The target was an anti-sigma factor antagonist from Leptospira. Its binding site combined exposed hydrophobic side chains on several helices with neighbouring loops and scattered charges. All structures and outcomes described here were computed, and none was measured.

Target sequence: MFQYEVKRENEKVIIILNGSLSLRDTPKLKTEIKELIDSDSIKELVLDFKYLSYLDSSGIGILLHTYSWTKEKNKKVKMVHVSNEIKTIFSVANLLEMFEIE

The starting design, a helical minibinder of 91 residues: SEEELKKKRKEEKEALELGEAFRDFFKKQAKKKVPPKVLKEAEKFLKDTLKIVKEDIEEMIKEGFDEKELEILEEYNKKLLKIVKKLKAKQ

The predicted pose of the binder on its target:
Amino acid sequence: MFQYEVKRENEKVIIILNGSLSLRDTPKLKTEIKELIDSDSIKELVLDFKYLSYLDSSGIGILLHTYSWTKEKNKKVKMVHVSNEIKTIFSVANLLEMFEIE
Amino acid sequence: SEEELKKKRKEEKEALELGEAFRDFFKKQAKKKVPPKVLKEAEKFLKDTLKIVKEDIEEMIKEGFDEKELEILEEYNKKLLKIVKKLKAKQ
């Protein structure tokens, strides 16, 4: 089961990911992220992985799109609390250099 | 209803595009020299991923999503696991 929470702080939006992000949940999350990045009032997006237990290939596709969209709009993106398991997949795919990961 | 069917077809297409983007990126960006410990952890992660994807696809088929389109997504995940296994064998 997957859920997410959106918190806004002026020009920063934090999306807190919870549970298992997979095939069924990706279209809804993709739409939310695109709308936030397109908003003129938002300059920075933070994806919080603290409660995310699982991510599949479609979920990583969302991350790739998020990176591309923020670059096109000259906005910042951060990923915080990324687990070692997810960092391992990012390392194999050489994704660590694309994202600011804490 | 026709609206529900259109929504399902759109969701199928978006999911395929996301999976295809990752597959293509992974194939282009994967490091050839990866520590054996990292490859072992990546294989475990991808095996768990494939199991969950199969379960999701089975449930989505019961809900009326197109089986043939969803099986393409399963094949994308199988290919990712094969890539990691080949990298391990070269070590």
């Amino acid at each position: 089961m997957f859920q997410y929470e959106v918190k806004r702080e002026n020009e920063k939006v934090i999306i807190i990911l919870n549970g298992s992000l997979s095939l069924r949940d990706t279209p809804k999350l993709k739409t939310e992220i695109k709308e936030l990045i397109d908003s003129d009032s938002i300059k920075e997006l933070v994806l919080d992985f603290k409660y995310l237990s699982y991510l599949d290939s479609s979920g990583i596709g969302i991350l790739l799109h998020t990176y591309s969209w923020t670059k096109e709009k000259n906005k910042k993106v951060k990923m915080v609390h990324v687990s070692n398991e997810i960092k391992t997949i990012f390392s194999v795919a050489n994704l660590l250099e694309m994202f600011e990961i804490e | 209803s026709e609206e529900e069917l259109k929504k399902k077809r759109k969701e199928e297409k978006e999911a395929l595009e996301l999976g295809e983007a990752f597959r293509d990126f992974f194939k282009k960006q994967a490091k050839k020299k990866v520590p054996p410990k990292v490859l072992k952890e990546a294989e475990k992660f991808l095996k768990d991923t494939l199991k969950i994807v199969k379960e999701d696809i089975e449930e989505m088929i019961k809900e009326g999503f197109d089986e043939k389109e969803l099986e393409i997504l399963e094949e994308y995940n199988k290919k990712l696991l094969k890539i990691v296994k080949k990298l391990k064998a070269k070590q």

Each mutant was made from the incumbent, the best binder design up to that point, and compared with it. Mutations carried forward only when a mutant became the incumbent.

## Mutant 1: position 29

Asparagine went in place of Gln29 in helix 1. The glutamine's contacts were unknown, because the starting design could not be placed reliably on the target. The mutant far outperformed the start in silico and became the incumbent. Asn29 only grazed the target's Ala93 and Asn94, too little contact to explain so large a gain.

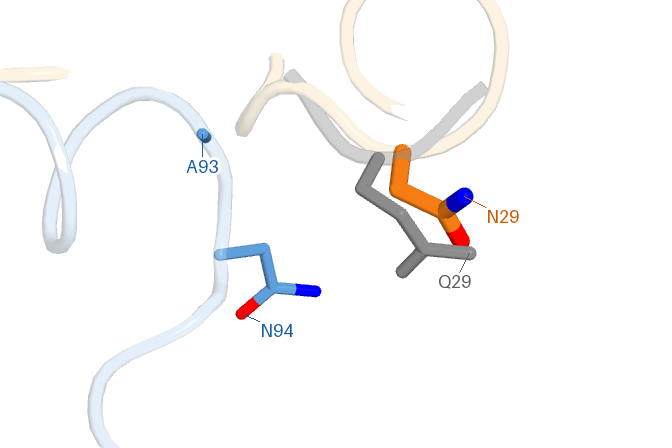
Asparagine (orange) in place of Gln29 (gray), with target Ala93 and Asn94 (blue). The close-ups each come from a single predicted structure, whose polar contacts are dashed; the description keeps to bonds found in a majority of the models.

## Mutant 2: position 30

Phenylalanine was put in place of Ala30, a loop residue that brushed the target's Val92 and Ala93. In silico, this mutant underperformed. Phe30 rested on Val92 but no longer reached Ala93; perhaps the loop accommodated the bulky ring poorly.

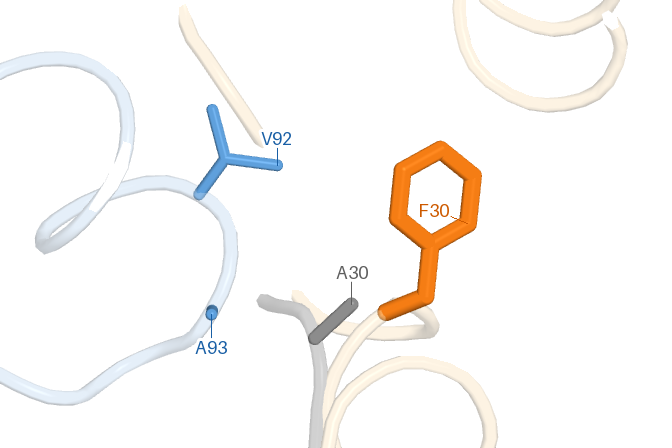
Phenylalanine in place of Ala30, with target Val92 and Ala93.

## Mutant 3: position 18

Helix 1 received phenylalanine in place of Leu18, which lay against the target's Lys30, Ser58, Gly61, Ile62 and His65. The mutant outperformed the incumbent in silico and replaced it. Phe18 kept those partners and added the target's Thr26, probably filling the space over Gly61 more completely. Elsewhere, binder Glu14 gained a salt bridge to target Lys30, and binder Ala15 and Thr49 gained hydrogen bonds to the target.

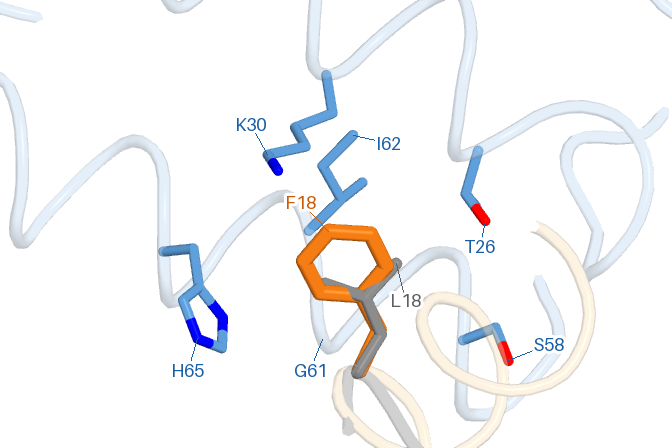
Phenylalanine in place of Leu18, with target Thr26, Lys30, Gly61 and His65.

## Mutant 4: positions 45 and 77

This mutant carried glutamine in place of Phe45 in helix 2 and aspartate in place of Asn77 in helix 3. Phe45 had contacted the target's Glu85, Ile86 and Ile89, while Asn77 hydrogen-bonded to target Ser57. The pair roughly tied with the incumbent in silico. Gln45 lost Ile86 but bonded to Glu85's backbone. Asp77 kept the Ser57 bonds and packed against that serine, though close to the like charge of target Asp56. Two hydrogen bonds vanished elsewhere, and gains and losses may have cancelled.

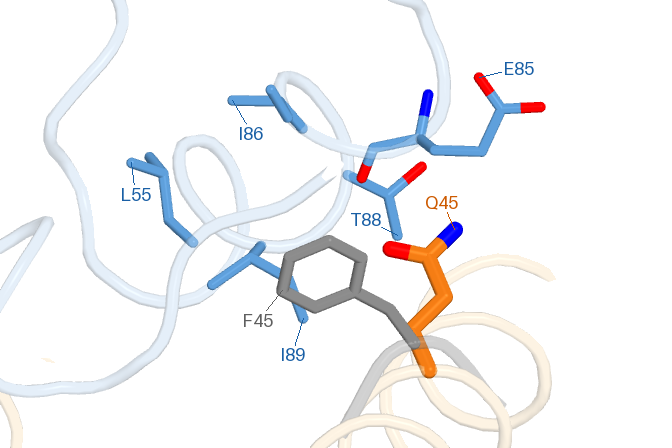
Glutamine in place of Phe45, with target Glu85, Ile86 and Ile89.

## Mutant 5: position 22

Glycine went in place of Phe22, a helix 1 residue packed against the target's Ser57, Ile60, Leu64 and Ala93. The result outperformed the incumbent in silico and was kept. Gly22 made only faint contact, but binder Asn29 and Lys31 gained hydrogen bonds to target Asn94 and Ser91, respectively, and Lys31 formed a salt bridge with target Glu97. Removing the ring may have let the binder settle better.

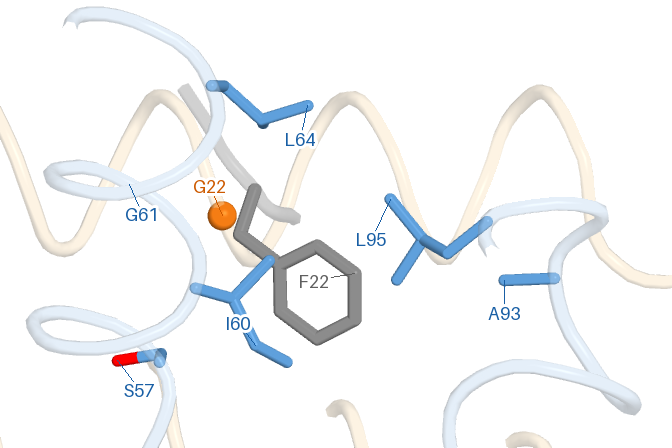
Glycine in place of Phe22, with target Ser57, Ile60, Leu64 and Ala93.

## Mutant 6: position 15

Leucine was tried in place of Ala15 in helix 1, which touched the target's Leu23 and hydrogen-bonded through its backbone to target Ser58. Performance in silico was essentially unchanged. Leu15 retained both interactions and also reached target Pro27, apparently to little benefit.

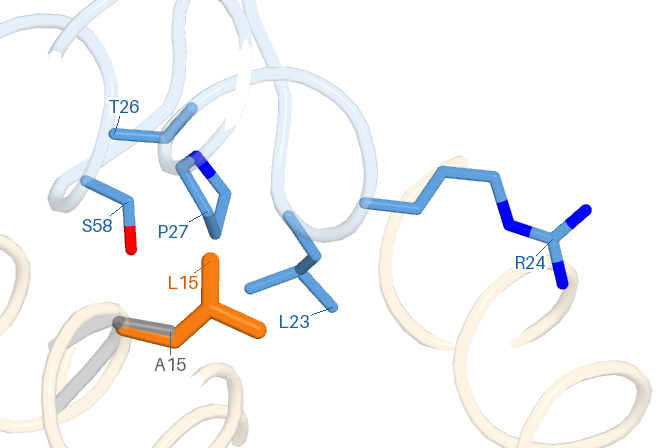
Leucine in place of Ala15, with target Leu23, Pro27 and Ser58.

## Mutant 7: position 60

Helix 2 received tyrosine in place of Met60, which leaned on the target's Leu23 and Arg24. Mutant and incumbent came out about level in silico. Tyr60 covered the same residues, suggesting that either large side chain could serve.

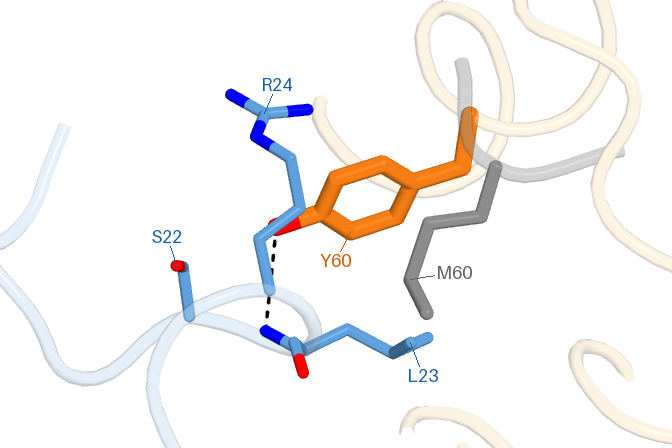
Tyrosine in place of Met60, with target Ser22, Leu23 and Arg24.

## Mutant 8: position 48

Phenylalanine went in place of Asp48, which sat in helix 2 against the target's Tyr54. This made no clear difference in silico. Phe48 also met Tyr54, but any benefit from pairing the rings may have been offset by lost packing elsewhere, including binder Phe45 on target Ile86.

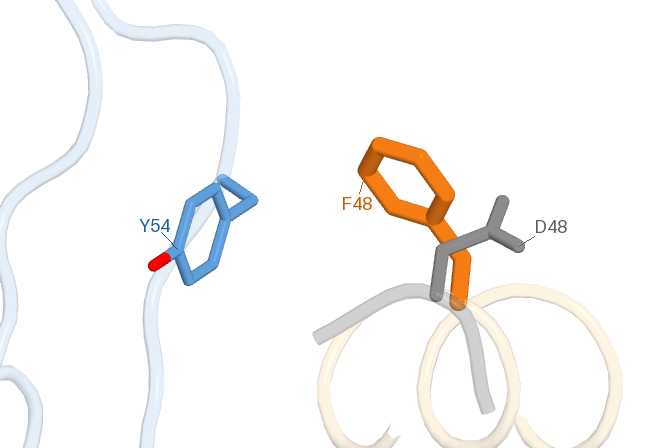
Phenylalanine in place of Asp48, with target Tyr54.

## Mutant 9: position 77

Lysine was put in place of Asn77, which contacted the target's Asp56 and hydrogen-bonded to both backbone and side chain of target Ser57. The mutant underperformed in silico by a wide margin. No reliable bound arrangement emerged, so its contacts were unknown. Since aspartate had been tolerated in mutant 4, lysine was plausibly too long and lacked the hydrogen-bond acceptor for this spot, despite a charge complementary to Asp56.

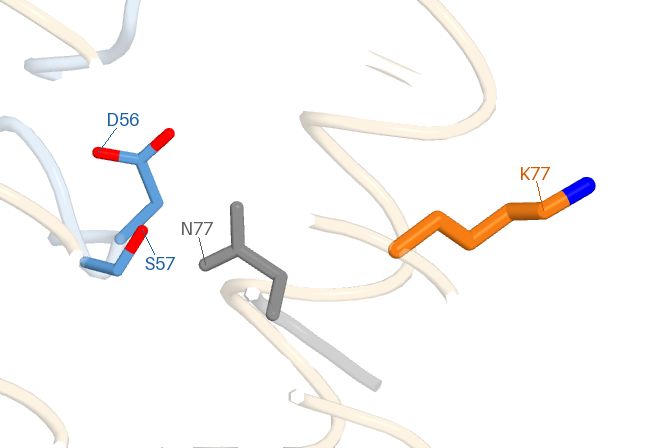
Lysine in place of Asn77, overlaid on the earlier design's pose, with target Asp56 and Ser57.

## Mutant 10: position 14

Aspartate went in place of Glu14, the helix 1 residue salt-bridged to the target's Lys30. Outperforming the incumbent in silico, this mutant took over. Asp14 kept the bridge and added packing against target Pro27, while binder Phe18 reached target Trp69. The shorter side chain may have allowed a closer fit with the same charge pairing.

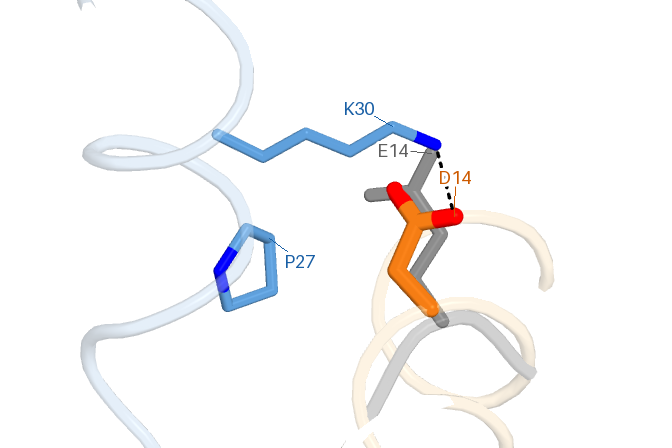
Aspartate in place of Glu14, with target Pro27 and Lys30.

## Mutant 11: position 18

Glutamine was tried in place of Phe18, whose ring now contacted the target's Thr26, Lys30, Ser58, Gly61, Ile62, His65 and Trp69. It underperformed in silico. Gln18 hydrogen-bonded to His65 and the backbone of Ile62 but lost Lys30 and Trp69. Burying a polar group costs its bonds to water, so the new bonds probably could not repay the lost packing.

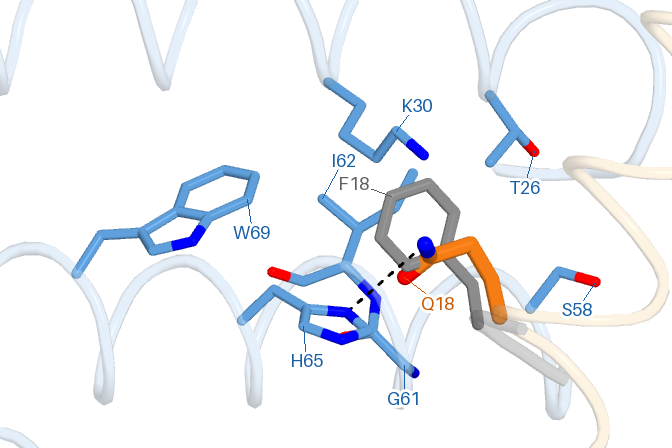
Glutamine in place of Phe18, with target Lys30, Ile62, His65 and Trp69.

## Mutant 12: position 18

Histidine went in place of Phe18, in the same pocket. In silico, the mutant underperformed the incumbent. His18 bonded to the target's His65 but lost its Thr26 and Trp69, and binder Asp14 lost its salt bridge. A smaller, more polar ring seemed a poorer fit.

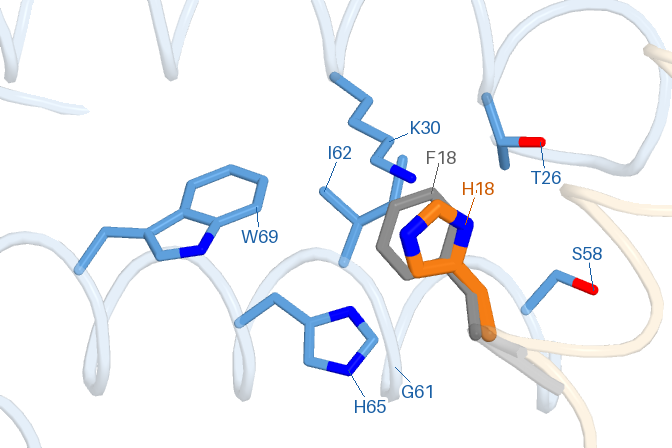
Histidine in place of Phe18, with target Thr26, His65 and Trp69.

## Mutant 13: position 87

Helix 3 received glycine in place of Leu87, which only skimmed the target's Val92. The two designs performed about equally in silico. Gly87 had no lasting target contact, suggesting that the leucine had contributed little to the interface.

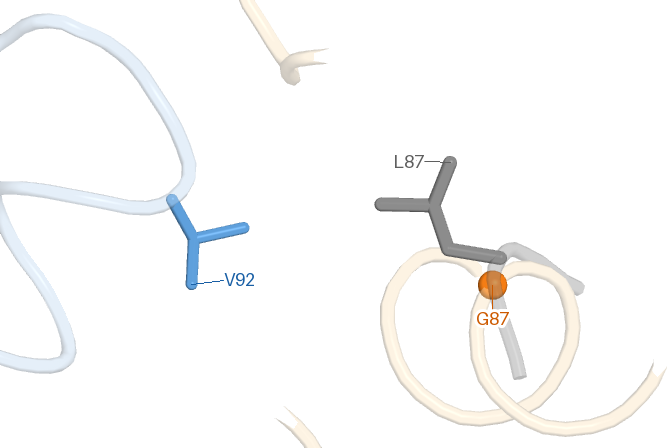
Glycine in place of Leu87, with target Val92.

## Mutant 14: positions 23 and 38

This mutant combined tyrosine in place of Arg23 in helix 1 with isoleucine in place of Val38 in helix 2. Arg23 had lightly touched the target's Ser57, and Val38 the target's Thr88, Ser91 and Val92. Together they outperformed the incumbent in silico, and both were carried forward. Tyr23 still only brushed Ser57, whereas Ile38 sat more firmly on Thr88. That packing may have helped, but neither mutation was tested alone.

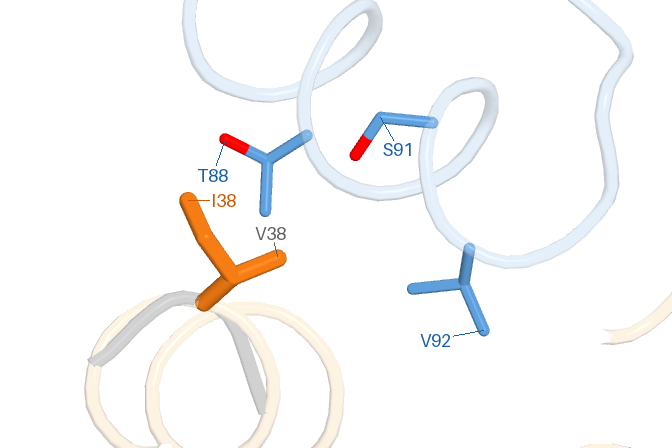
Isoleucine in place of Val38, with target Thr88, Ser91 and Val92.

## Mutant 15: positions 18 and 25

Tyrosine went in place of Phe18 in its pocket, and arginine in place of Phe25, a helix 1 residue covering the target's Leu64, Leu95 and Met98. The combination underperformed in silico. Tyr18 lost target Trp69, and Arg25 lost Met98 while bonding to the target backbone at Ala93 and Asn94. Binder Asp14 also lost its salt bridge. Added polarity at hydrophobic contacts was a possible cause, though the two effects could not be separated.

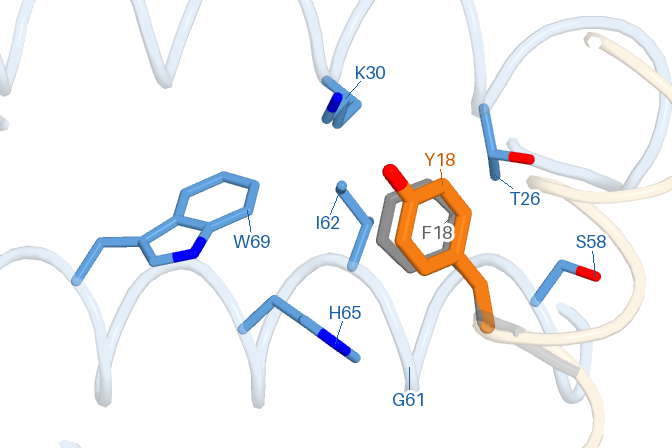
Tyrosine in place of Phe18, with target Lys30, His65 and Trp69.

## Mutant 16: position 87

Tryptophan was put in place of Leu87, which still grazed the target's Val92. This design underperformed the incumbent in silico. Trp87 found no stable target partner, and binder Lys31 lost its hydrogen bond to target Ser91. As glycine had been tolerated, the extra bulk may have disturbed the interface indirectly.

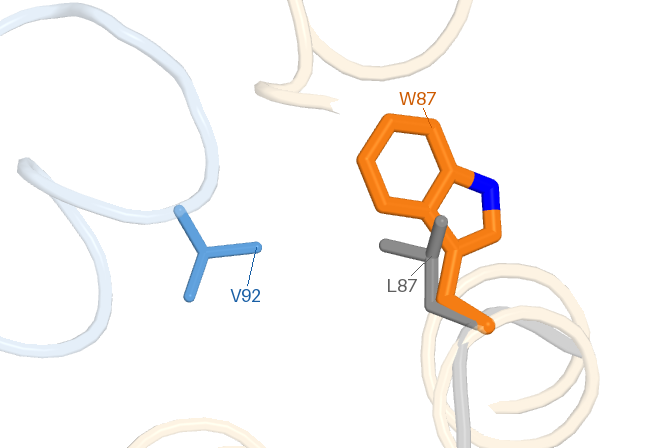
Tryptophan in place of Leu87, with target Val92.

## Mutant 17: positions 18 and 25

Serine went in place of Phe18, beside the target's Gly61 and His65, and tryptophan in place of Phe25, over the target's Leu64, Leu95 and Met98. The mutant roughly matched the incumbent in silico and was not kept. Ser18 gave up much of the ring's packing but hydrogen-bonded to His65. Trp25 retained its hydrophobic partners and bonded to the backbone of target Ala93, while the salt bridge to target Lys30 passed from binder Asp14 to Glu17. These gains may have compensated, though neither mutation was isolated.

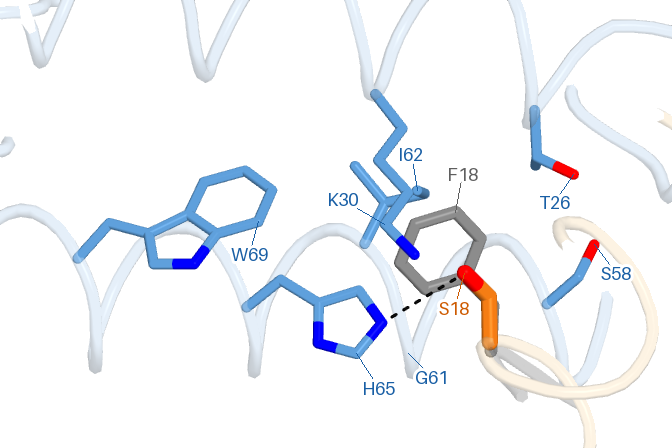
Serine in place of Phe18, with target Ser58, Gly61 and His65.

## What the predictions favored

The best design overall was mutant 14, which far outperformed the start in silico. It differed from the start by Asp14, Phe18, Gly22, Tyr23, Asn29 and Ile38.

Its sequence: SEEELKKKRKEEKDALEFGEAGYDFFKKNAKKKVPPKILKEAEKFLKDTLKIVKEDIEEMIKEGFDEKELEILEEYNKKLLKIVKKLKAKQ

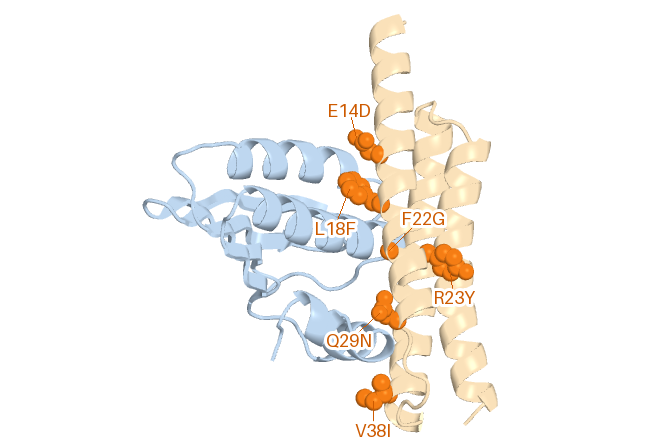
The final complex, with the target pale blue, the binder pale orange and side chains differing from the start as orange spheres.

On helix 1, the predictions favored phenylalanine at 18, in the target's pocket around Gly61, and a short acidic residue at 14, facing target Lys30. They preferred glycine to phenylalanine at 22 and asparagine to glutamine at 29. An aromatic residue at 25 appeared to suit the target's Leu64, Leu95 and Met98, and the binder's loop residue Lys31 paired with target Glu97.

On helix 2, Phe45 covered the target's Ile86 and Ile89, while Val53, Ile57 and Met60 gathered around target Leu23 and binder Glu63 paired with target Arg24. Binder Ile38 was favored together with Tyr23. Helix 3 appeared to need a short hydrogen-bonding side chain at 77, against target Ser57. Binder positions 15, 48 and 60 accepted larger residues without gain.

The predictions argued most strongly against lysine at 77, and also against bulky rings at 30 and 87 and glutamine or histidine alone at 18. Additional contacts or hydrogen bonds did not by themselves improve predicted binding; a side chain's size and polarity apparently had to suit its patch of the target.